A minibinder against an HPr family phosphocarrier protein

The starting design was a helical minibinder of 93 residues that set its first, third and fourth helices against a mostly helical face of its target, an HPr family phosphocarrier protein from uncultured Oscillibacter sp.

Target sequence: MKTLQTRTVTVTIAEHQLNQIAALFIQKANSFKSQLTVSQGDNSVNAKSLLGFLSLEPPQGSQVTLTADGPDEEEALQALAGMLG

Starting design: SRAERLARRAAEYVRAVLRLDEIFEDAEFRGLSEEEQEERAEGAILAFLRAFDAFAREARESGRAGDPGFREEFKRQQVRVTREAARERRRRQ

Co-folded model of the target and the binder:
Amino acid sequence: MKTLQTRTVTVTIAEHQLNQIAALFIQKANSFKSQLTVSQGDNSVNAKSLLGFLSLEPPQGSQVTLTADGPDEEEALQALAGMLG
Amino acid sequence: SRAERLARRAAEYVRAVLRLDEIFEDAEFRGLSEEEQEERAEGAILAFLRAFDAFAREARESGRAGDPGFREEFKRQQVRVTREAARERRRRQ
Repeated sequence: MKTLQTRTVTVTIAEHQLNQIAALFIQKANSFKSQLTVSQGDNSVNAKSLLGFLSLEPPQGSQVTLTADGPDEEEALQALAGMLG
Repeated sequence: SRAERLARRAAEYVRAVLRLDEIFEDAEFRGLSEEEQEERAEGAILAFLRAFDAFAREARESGRAGDPGFREEFKRQQVRVTREAARERRRRQ
């Protein structure tokens, strides 16, 4: 039975690096064809939107969940998870 | 006034964010090599980082004076700037 591919990541990047990493994260996310979501608690945002990602504001040490659905979903999760933690 | 400066810095930051989203979403950009993407986006990324620094500094000073902080003003300008962009697109169609 196929389920959505997810990866939970502990955010290790420092607060002062967040904006630069966020821009690179979104650039990378937009290279994938899969639908991509970043979630924290009840909040979910499009991982391909810098505006959405910045609105989430994940604190260092907290966990976020990446969800991917599409033809390159596993590659996307591996690449993006590595950028956050 | 301080409130006006805060709003201006927040709007500049939101616009820089939207500009990067436009660049990253572009089909031609997505077809470039990673090196070409880095070169093409470098200026916009730097402008985004500078706009963030200016907004964050202004928000810290405003918070000391009891004015709205970074998150509150970011959300306000997000709504306003996005609405302005949508209105502008409709006029051009």

The structures and binding effects described here came from structure prediction, so they are plausible estimates rather than measurements.

Binder Val17, Leu20, Phe48 and Phe74 gathered around a hydrophobic patch formed by target Leu50, Leu51 and Leu54, while binder Asp21 hydrogen bonded to the backbone of Leu50 and Leu51. Binder Phe24, Phe29, Phe48, Leu49 and Phe52 lay along the neighbouring target helix, between Asn19 and Asn30. Further hydrogen bonds joined binder Tyr13 to target Asn19, binder Arg30 to target Asn30, and binder Gln78 to target Ser55. Each mutation was made in the binder, on the running best, which at first was this starting design.

1. Once E25L+E38P was made, the predicted interaction with the target was severely undermined. Binder Glu25 in helix 1 had only grazed target Asn30, and binder Glu38 in helix 3 had only grazed target Gln27, yet the mutant could not be placed on the target with confidence. Proline lacks the amide hydrogen that a helix uses, so a disturbed helix 3 is a reasonable suspect, although the leucine may have contributed. Neither mutation was kept.

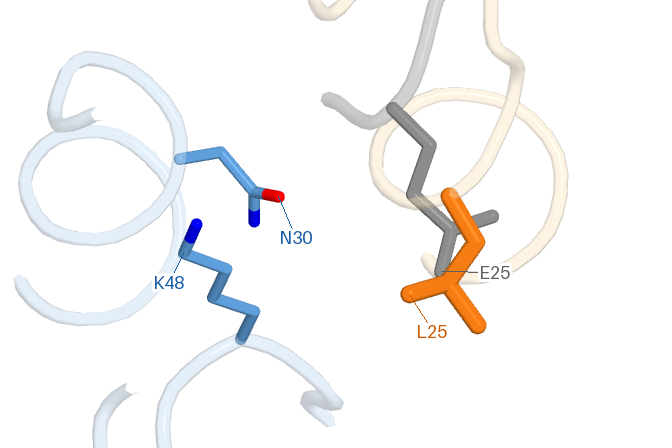
E25L near target Asn30 and Lys48, with the old side chain in gray, the new one in orange and the target's residues in blue. In every panel, a dashed line is a polar contact in that particular model; only those that persist from model to model count as bonds in the text.

2. In this binder, Y13V sharply reduced predicted binding. Binder Tyr13 had reached from helix 1 to hydrogen bond with target Asn19, whereas valine made no lasting contact. A new hydrogen bond from binder Asp21 to target Ser49 and a salt bridge from binder Arg71 to target Glu15 did not compensate. The short, branched side chain probably could not span the gap that the aromatic ring had filled, and tyrosine stayed.

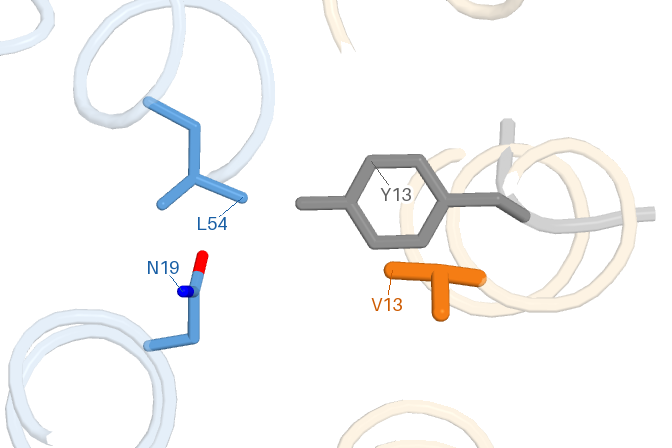
Y13V with target Asn19 and Leu54.

3. Per the model, V17A probably lowered affinity for the target. Binder Val17 in helix 1 had rested against target Leu50, Leu51 and Leu54, and alanine no longer reached Leu54. Binder Asp21 gained a hydrogen bond to target Ser49, but binder Gln78 lost its bond to target Ser55. In these surroundings, trimming the side chain seemed to leave the leucine patch less well covered. The mutation was set aside.

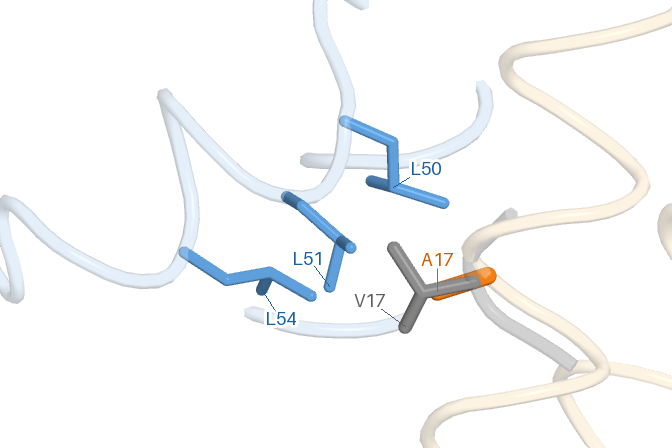
V17A beside target Leu50, Leu51 and Leu54.

4. Once Y13F+F74Y was introduced, the modelled interaction between binder and target persisted essentially unaltered. In effect, a hydroxyl moved from one ring to another. Binder Phe13 gave up the hydrogen bond to target Asn19 and leaned on target Leu54. In helix 4, binder Tyr74 replaced simple packing against target Leu51 with a hydrogen bond to its backbone and contact with target Leu54 and Ser55. Binder Asp21 also bonded to target Ser49. Set beside Y13V, this suggested that the ring at position 13 mattered more than its hydroxyl, though a gain at 74 could have masked a loss. The running best did not change.

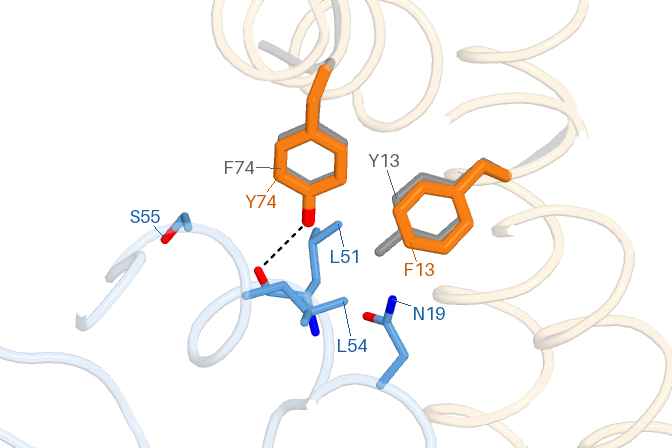
Y13F+F74Y with target Asn19, Leu51, Leu54 and Ser55.

5. With E25I in place, the target was predicted to be engaged less well than by the running best. Isoleucine merely brushed target Asn30, as binder Glu25 had, but the hydrogen bonds from binder Arg30 to target Asn30 and from binder Gln78 to target Ser55 disappeared. A hydrophobic side chain had little to bury at this rim position and may have shifted the binder's seating. Glutamate was retained.

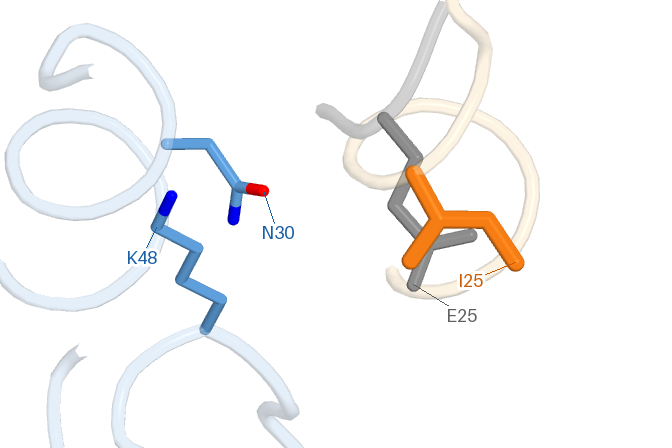
E25I near target Asn30 and Lys48.

6. For predicted binding to the target, D21L+F52H was very harmful. Binder Asp21 had nestled against target Ser49 and Leu50 and bonded to the backbone of Leu50 and Leu51, while binder Phe52 in helix 3 had covered target Asn19. The mutant gave no reliable docking and was dropped. Backbone amides at the start of a helix are natural partners for a carboxylate, and leucine cannot accept their hydrogen bonds. That was a likely cause, although the histidine was not tested separately.

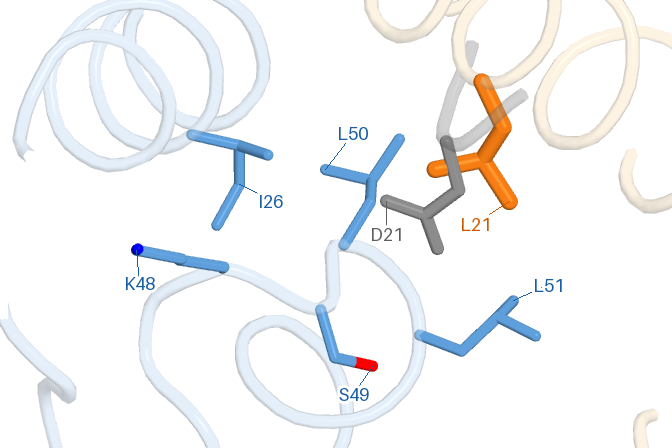
D21L with target Ile26, Lys48, Ser49, Leu50 and Leu51.

7. Once Q37Y was made, the computed interaction with the target was badly undermined. Binder Gln37 in helix 3 had been at the edge of contact with target Gln27. Tyrosine only skimmed target Gln27 and Asn30, and binder Arg30 lost its hydrogen bond to that asparagine. The bulky ring may have disturbed this edge, but such small contact changes do not fully explain so large a drop. The design was discarded.

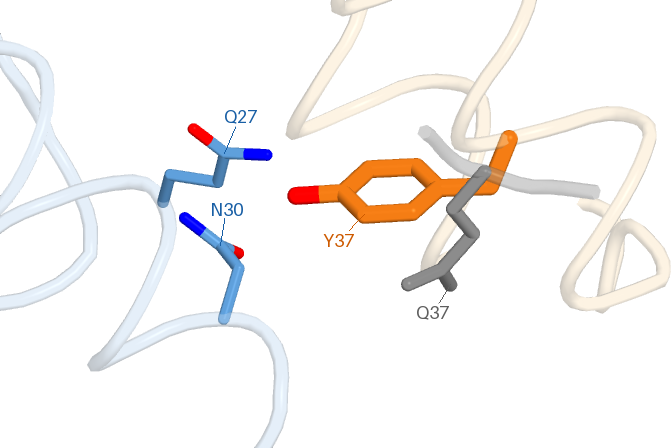
Q37Y near target Gln27 and Asn30, with the old binder laid onto the new pose.

8. In this binder, D21M+F24T greatly reduced expected binding. Methionine removed the carboxylate with which binder Asp21 had held the backbone of target Leu50 and Leu51. A turn further along helix 1, threonine removed the ring that binder Phe24 had laid across target Ile26, Gln27 and Asn30. No trustworthy arrangement of the complex emerged, and either loss could have been responsible. Both original residues stayed.

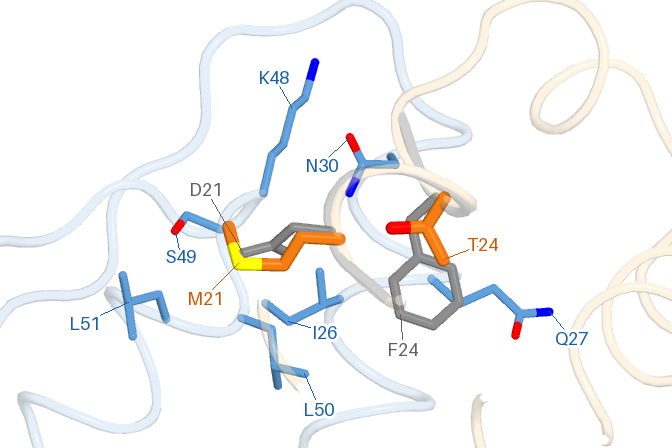
D21M+F24T laid onto the earlier design's pose, with target Ile26, Gln27, Asn30 and Lys48 through Leu51.

9. Per the model, F24A+F52N probably lowered affinity by a wide margin. Binder Ala24 gave up the ring's packing against target Ile26, Gln27 and Asn30 and made only glancing contact with Asn30 and Lys48. Binder Asn52 still lay against target Asn19 and added a hydrogen bond to it. Elsewhere, binder Asp21 bonded to target Ser49 and binder Glu34 met target Ser31, while binder Arg30 let go of target Asn30. The missing ring at 24 looked the likelier culprit, but the pair could not be disentangled, and neither was kept.

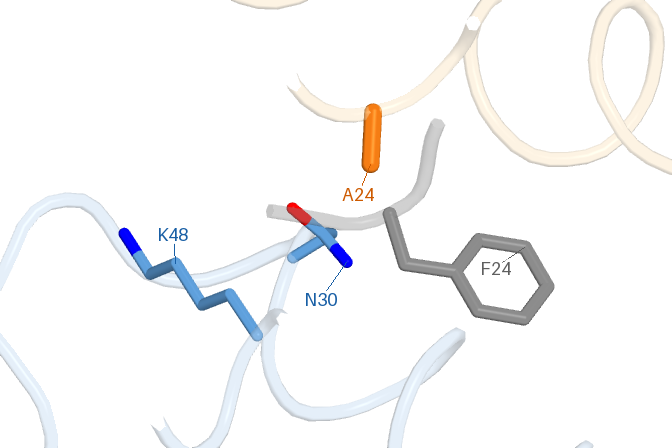
F24A near target Asn30 and Lys48, with the old binder laid onto the new pose.

10. Once V17D was introduced, the predicted interaction weakened drastically. Binder Val17 had sat among target Leu50, Leu51 and Leu54, and with aspartate there the binder had no well-defined position on the target. Burying a charge against leucines costs hydration and offers no partner in return, which probably explained the result. The starting design remained the running best.

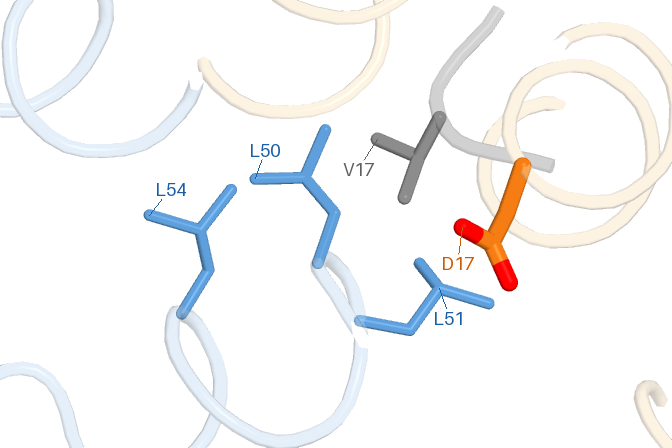
V17D with target Leu50, Leu51 and Leu54.

11. With F74H in place, the modelled engagement of the target was worse than for the running best. Binder Phe74 had touched target Leu51, but histidine found no stable contact, and nearby binder Gln78 lost both its packing against Leu51 and its bond to target Ser55. Instead, binder Lys75 formed a salt bridge with target Glu15 and binder Val79 met target Glu57. Helix 4 appeared to have settled differently, perhaps because the smaller, more polar ring suited the leucine poorly. Phenylalanine was retained.

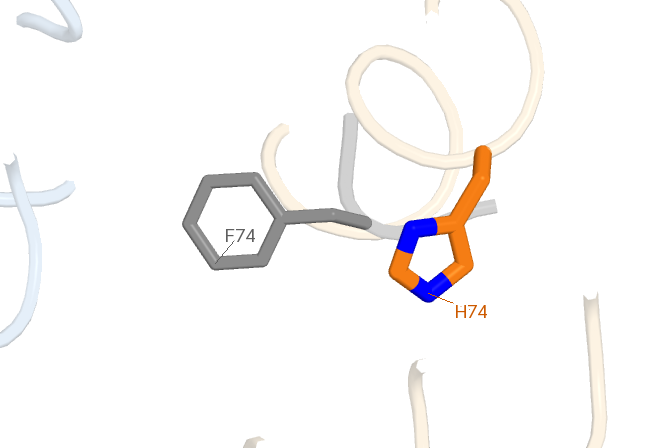
F74H with the old binder laid onto the new pose and no target residue close enough to be drawn.

12. For predicted binding to the target, D67E was beneficial. Binder position 67 lay in a loop, and neither aspartate nor glutamate made persistent contact with the target. The change at the interface was that binder Phe74 now also reached target Leu54. The longer side chain might have altered how the loop positioned helix 4, but the contacts do not establish a mechanism. This design became the running best.

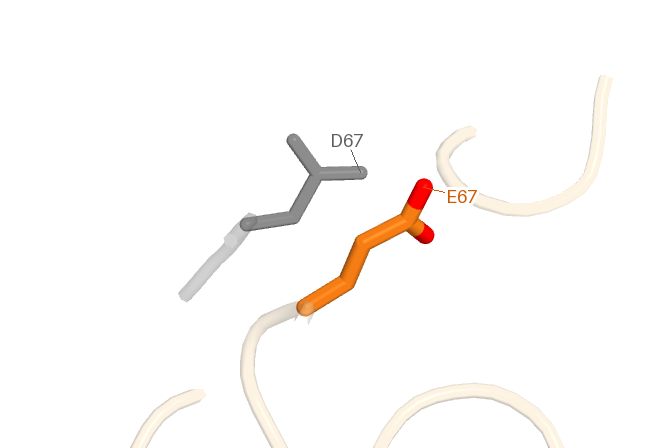
D67E, with no target residue close enough to be drawn.

13. Once A10G+L20F was made, the predicted interaction with the target was strengthened. Binder position 10 in helix 1 had no regular contact with the target as either alanine or glycine. Binder Leu20 had touched only target Leu50, whereas Phe20 spanned from Leu50 to Ala23 and Ile26 on the adjacent target helix. Binder Phe24 ceded its contact with Ile26, and in helix 3 binder Ala41 met target Gln27 and binder Ile45 met target Ala23. The larger ring plausibly filled the hydrophobic space between the target helices, though a contribution from glycine could not be excluded. Both mutations were carried forward with D67E.

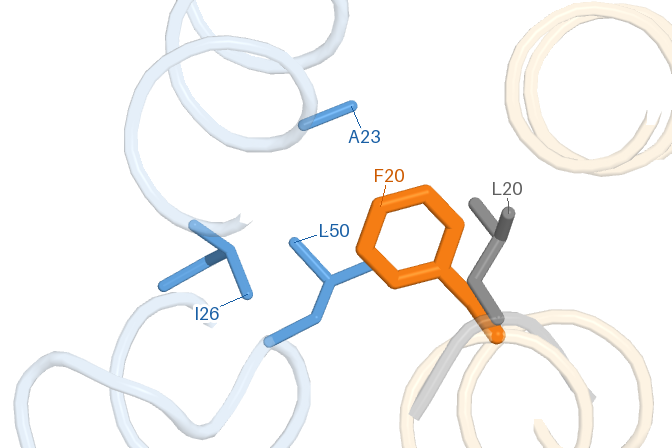
L20F with target Ala23, Ile26 and Leu50.

14. In this binder, V17A boosted predicted binding. As in design 3, alanine kept target Leu50 and Leu51 and lost Leu54. This time, however, binder Val14 and Leu18 closed onto target Leu51, binder Phe74 reached target Ser55, and binder Gln78 kept its hydrogen bond. With Gly10, Phe20 and Glu67 now in the binder, the smaller side chain may have let helix 1 settle closer to the patch. The same mutation had thus given opposite outcomes in different backgrounds, and here it joined the running best.

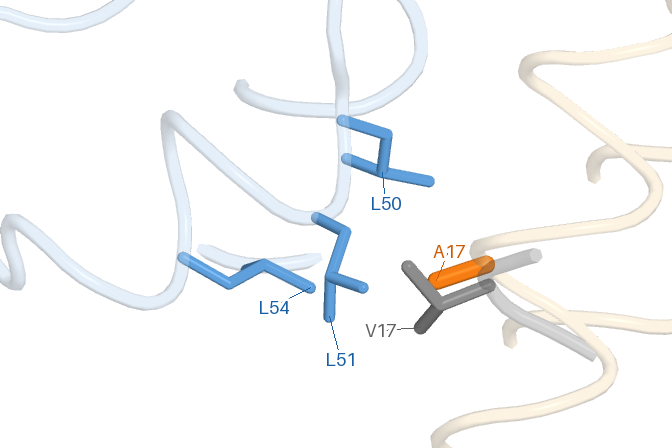
V17A against target Leu50, Leu51 and Leu54.

15. Per the model, D21R probably lowered affinity for the target steeply. In the running best, binder Asp21 hydrogen bonded to target Ser49 as well as to the backbone of Leu50 and Leu51. With arginine, no convincing complex was obtained. A long, positively charged hydrogen bond donor was presumably a poor match for backbone amides that needed an acceptor, so aspartate stayed.

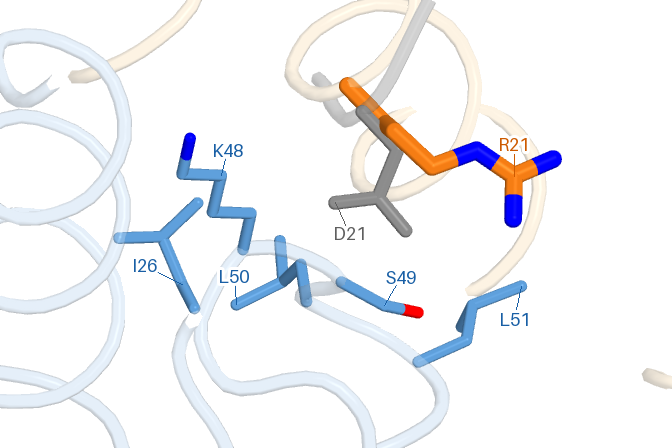
D21R with target Ile26, Lys48, Ser49, Leu50 and Leu51.

16. Once F20W+D21T was introduced, the computed interaction weakened greatly. Binder Trp20 kept the phenylalanine's contacts with target Ala23, Ile26, Gln27 and Leu50 and added a hydrogen bond to the Ala23 backbone, although binder Ala41 came away from Gln27. Binder Thr21 still touched target Ser49 and bonded to the Leu50 backbone, but lacked aspartate's bonds to Ser49 and Leu51. Incomplete capping of the target helix would fit the other replacements at 21, though crowding by tryptophan was also possible. The pair was not adopted.

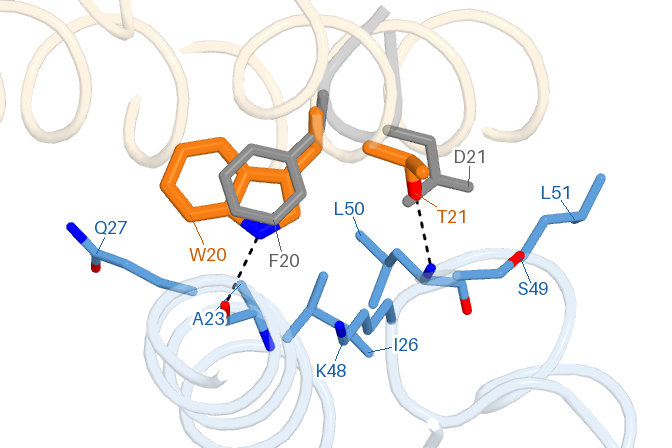
F20W+D21T with target Ala23, Ile26, Gln27 and Lys48 through Leu51.

17. With I45T in place, the target was predicted to be engaged about as well as by the running best. Threonine in binder helix 3 sat against target Ala23 just as isoleucine had, while binder Phe48 lost its contact with that alanine. Both side chains branch at the beta carbon, and threonine's methyl group may have been enough for this modest contact. The running best kept isoleucine.

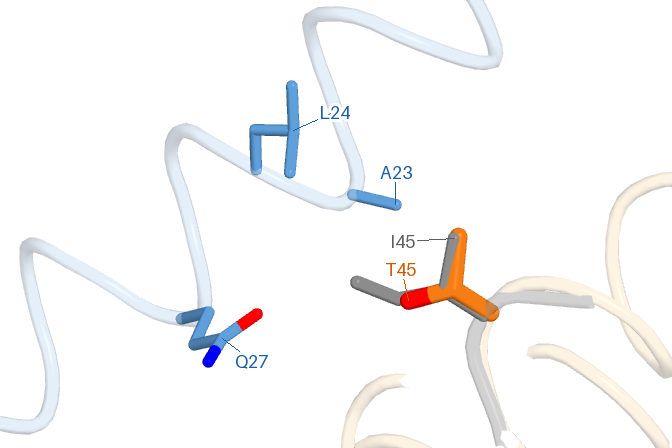
I45T near target Ala23, Leu24 and Gln27.

18. For modelled binding to the target, F20L+L49I was severely harmful. Binder Leu20 retreated to target Leu50 alone, giving up Ala23, Ile26 and Gln27. In helix 3, binder Leu49 had lain against target Asn19 and Gln20, but isoleucine scarcely reached Gln20. Binder Phe24 regained target Ile26, while binder Ala41 and Ile45 lost their contacts and binder Gln78 its bond to target Ser55. Much of this reversed the changes of design 13, supporting a role for the ring at 20, although L49I may have shared the blame. Neither mutation was kept.

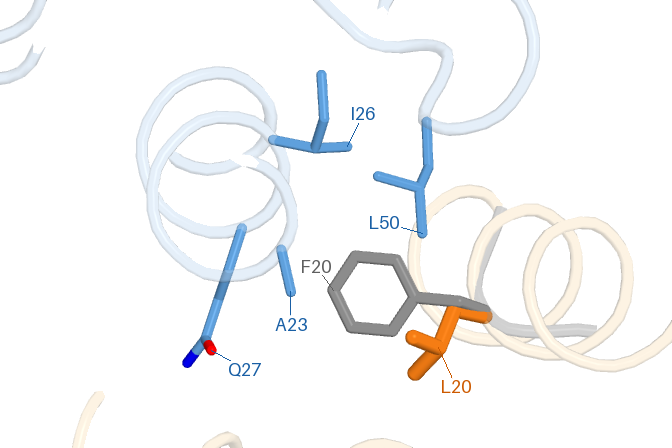
F20L with target Ala23, Ile26, Gln27 and Leu50.

19. Once F52Y+R71E was made, the predicted interaction with the target was undermined. Binder Tyr52 covered target Asn19 as phenylalanine had. In the running best, binder Arg71 in helix 4 hydrogen bonded to the backbone of target Leu54 and Ser55 and formed a salt bridge with target Glu57. Glutamate kept none of this, and binder Phe74 also slipped off Ser55. The charge reversal was the more likely cause, since backbone carbonyls and an acidic side chain suit a positive donor, but it was not tested alone. The design was set aside.

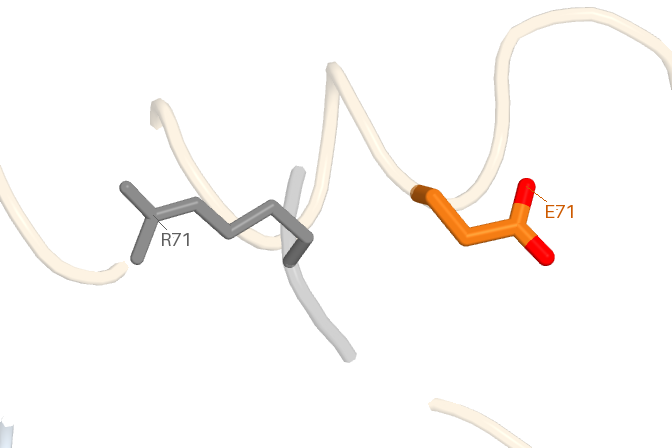
R71E with the old binder laid onto the new pose and no target residue close enough to be drawn.

The best overall was design 14, which carried A10G+V17A+L20F+D67E. It was predicted to bind far better than the starting design, and its interface was modelled with confidence.

Final design: SRAERLARRGAEYVRAALRFDEIFEDAEFRGLSEEEQEERAEGAILAFLRAFDAFAREARESGRAGEPGFREEFKRQQVRVTREAARERRRRQ

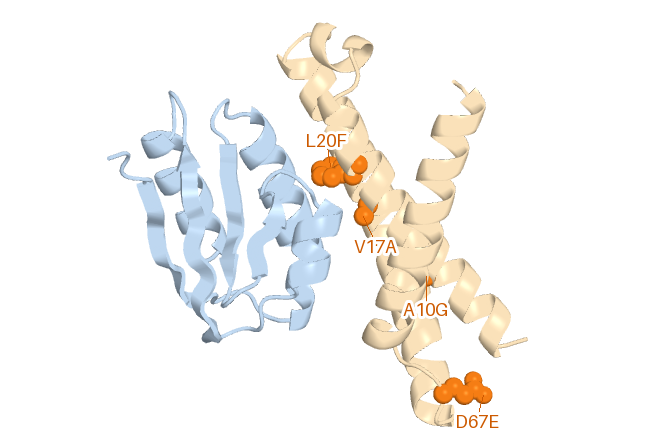
The whole final complex, with the target in pale blue, the binder in pale orange and the side chains that differ from the start as orange spheres.

The predictions favoured a short carboxylate at binder position 21, where aspartate bonded to target Ser49 and capped the backbone of Leu50 and Leu51. Every design that replaced it fared far worse. Beside it they favoured phenylalanine at binder position 20, bridging target Leu50 to Ala23, Ile26 and Gln27, and another at 24, over target Gln27 and Asn30. The target's leucine patch was best met by nonpolar side chains at binder positions 14, 17 and 18 and aromatic rings at 13, 48 and 74. Position 17 suited a small residue, with alanine preferred to valine only after the other retained mutations were present.

Around that core, the favoured binder laid Leu49 and Phe52 over target Asn19, offered Gln78 to target Ser55, and presented the positive Arg71 to target Glu57 and the nearby backbone, while position 45 accepted either isoleucine or threonine. The predictions argued against an acidic residue at binder position 17, histidine at 74, valine at 13, and hydrophobic or bulky replacements at the rim positions 25 and 37. Less directly, because the evidence came from paired mutations, they also argued against shrinking the rings at 20 and 24, reversing the charge at 71, and putting proline into helix 3.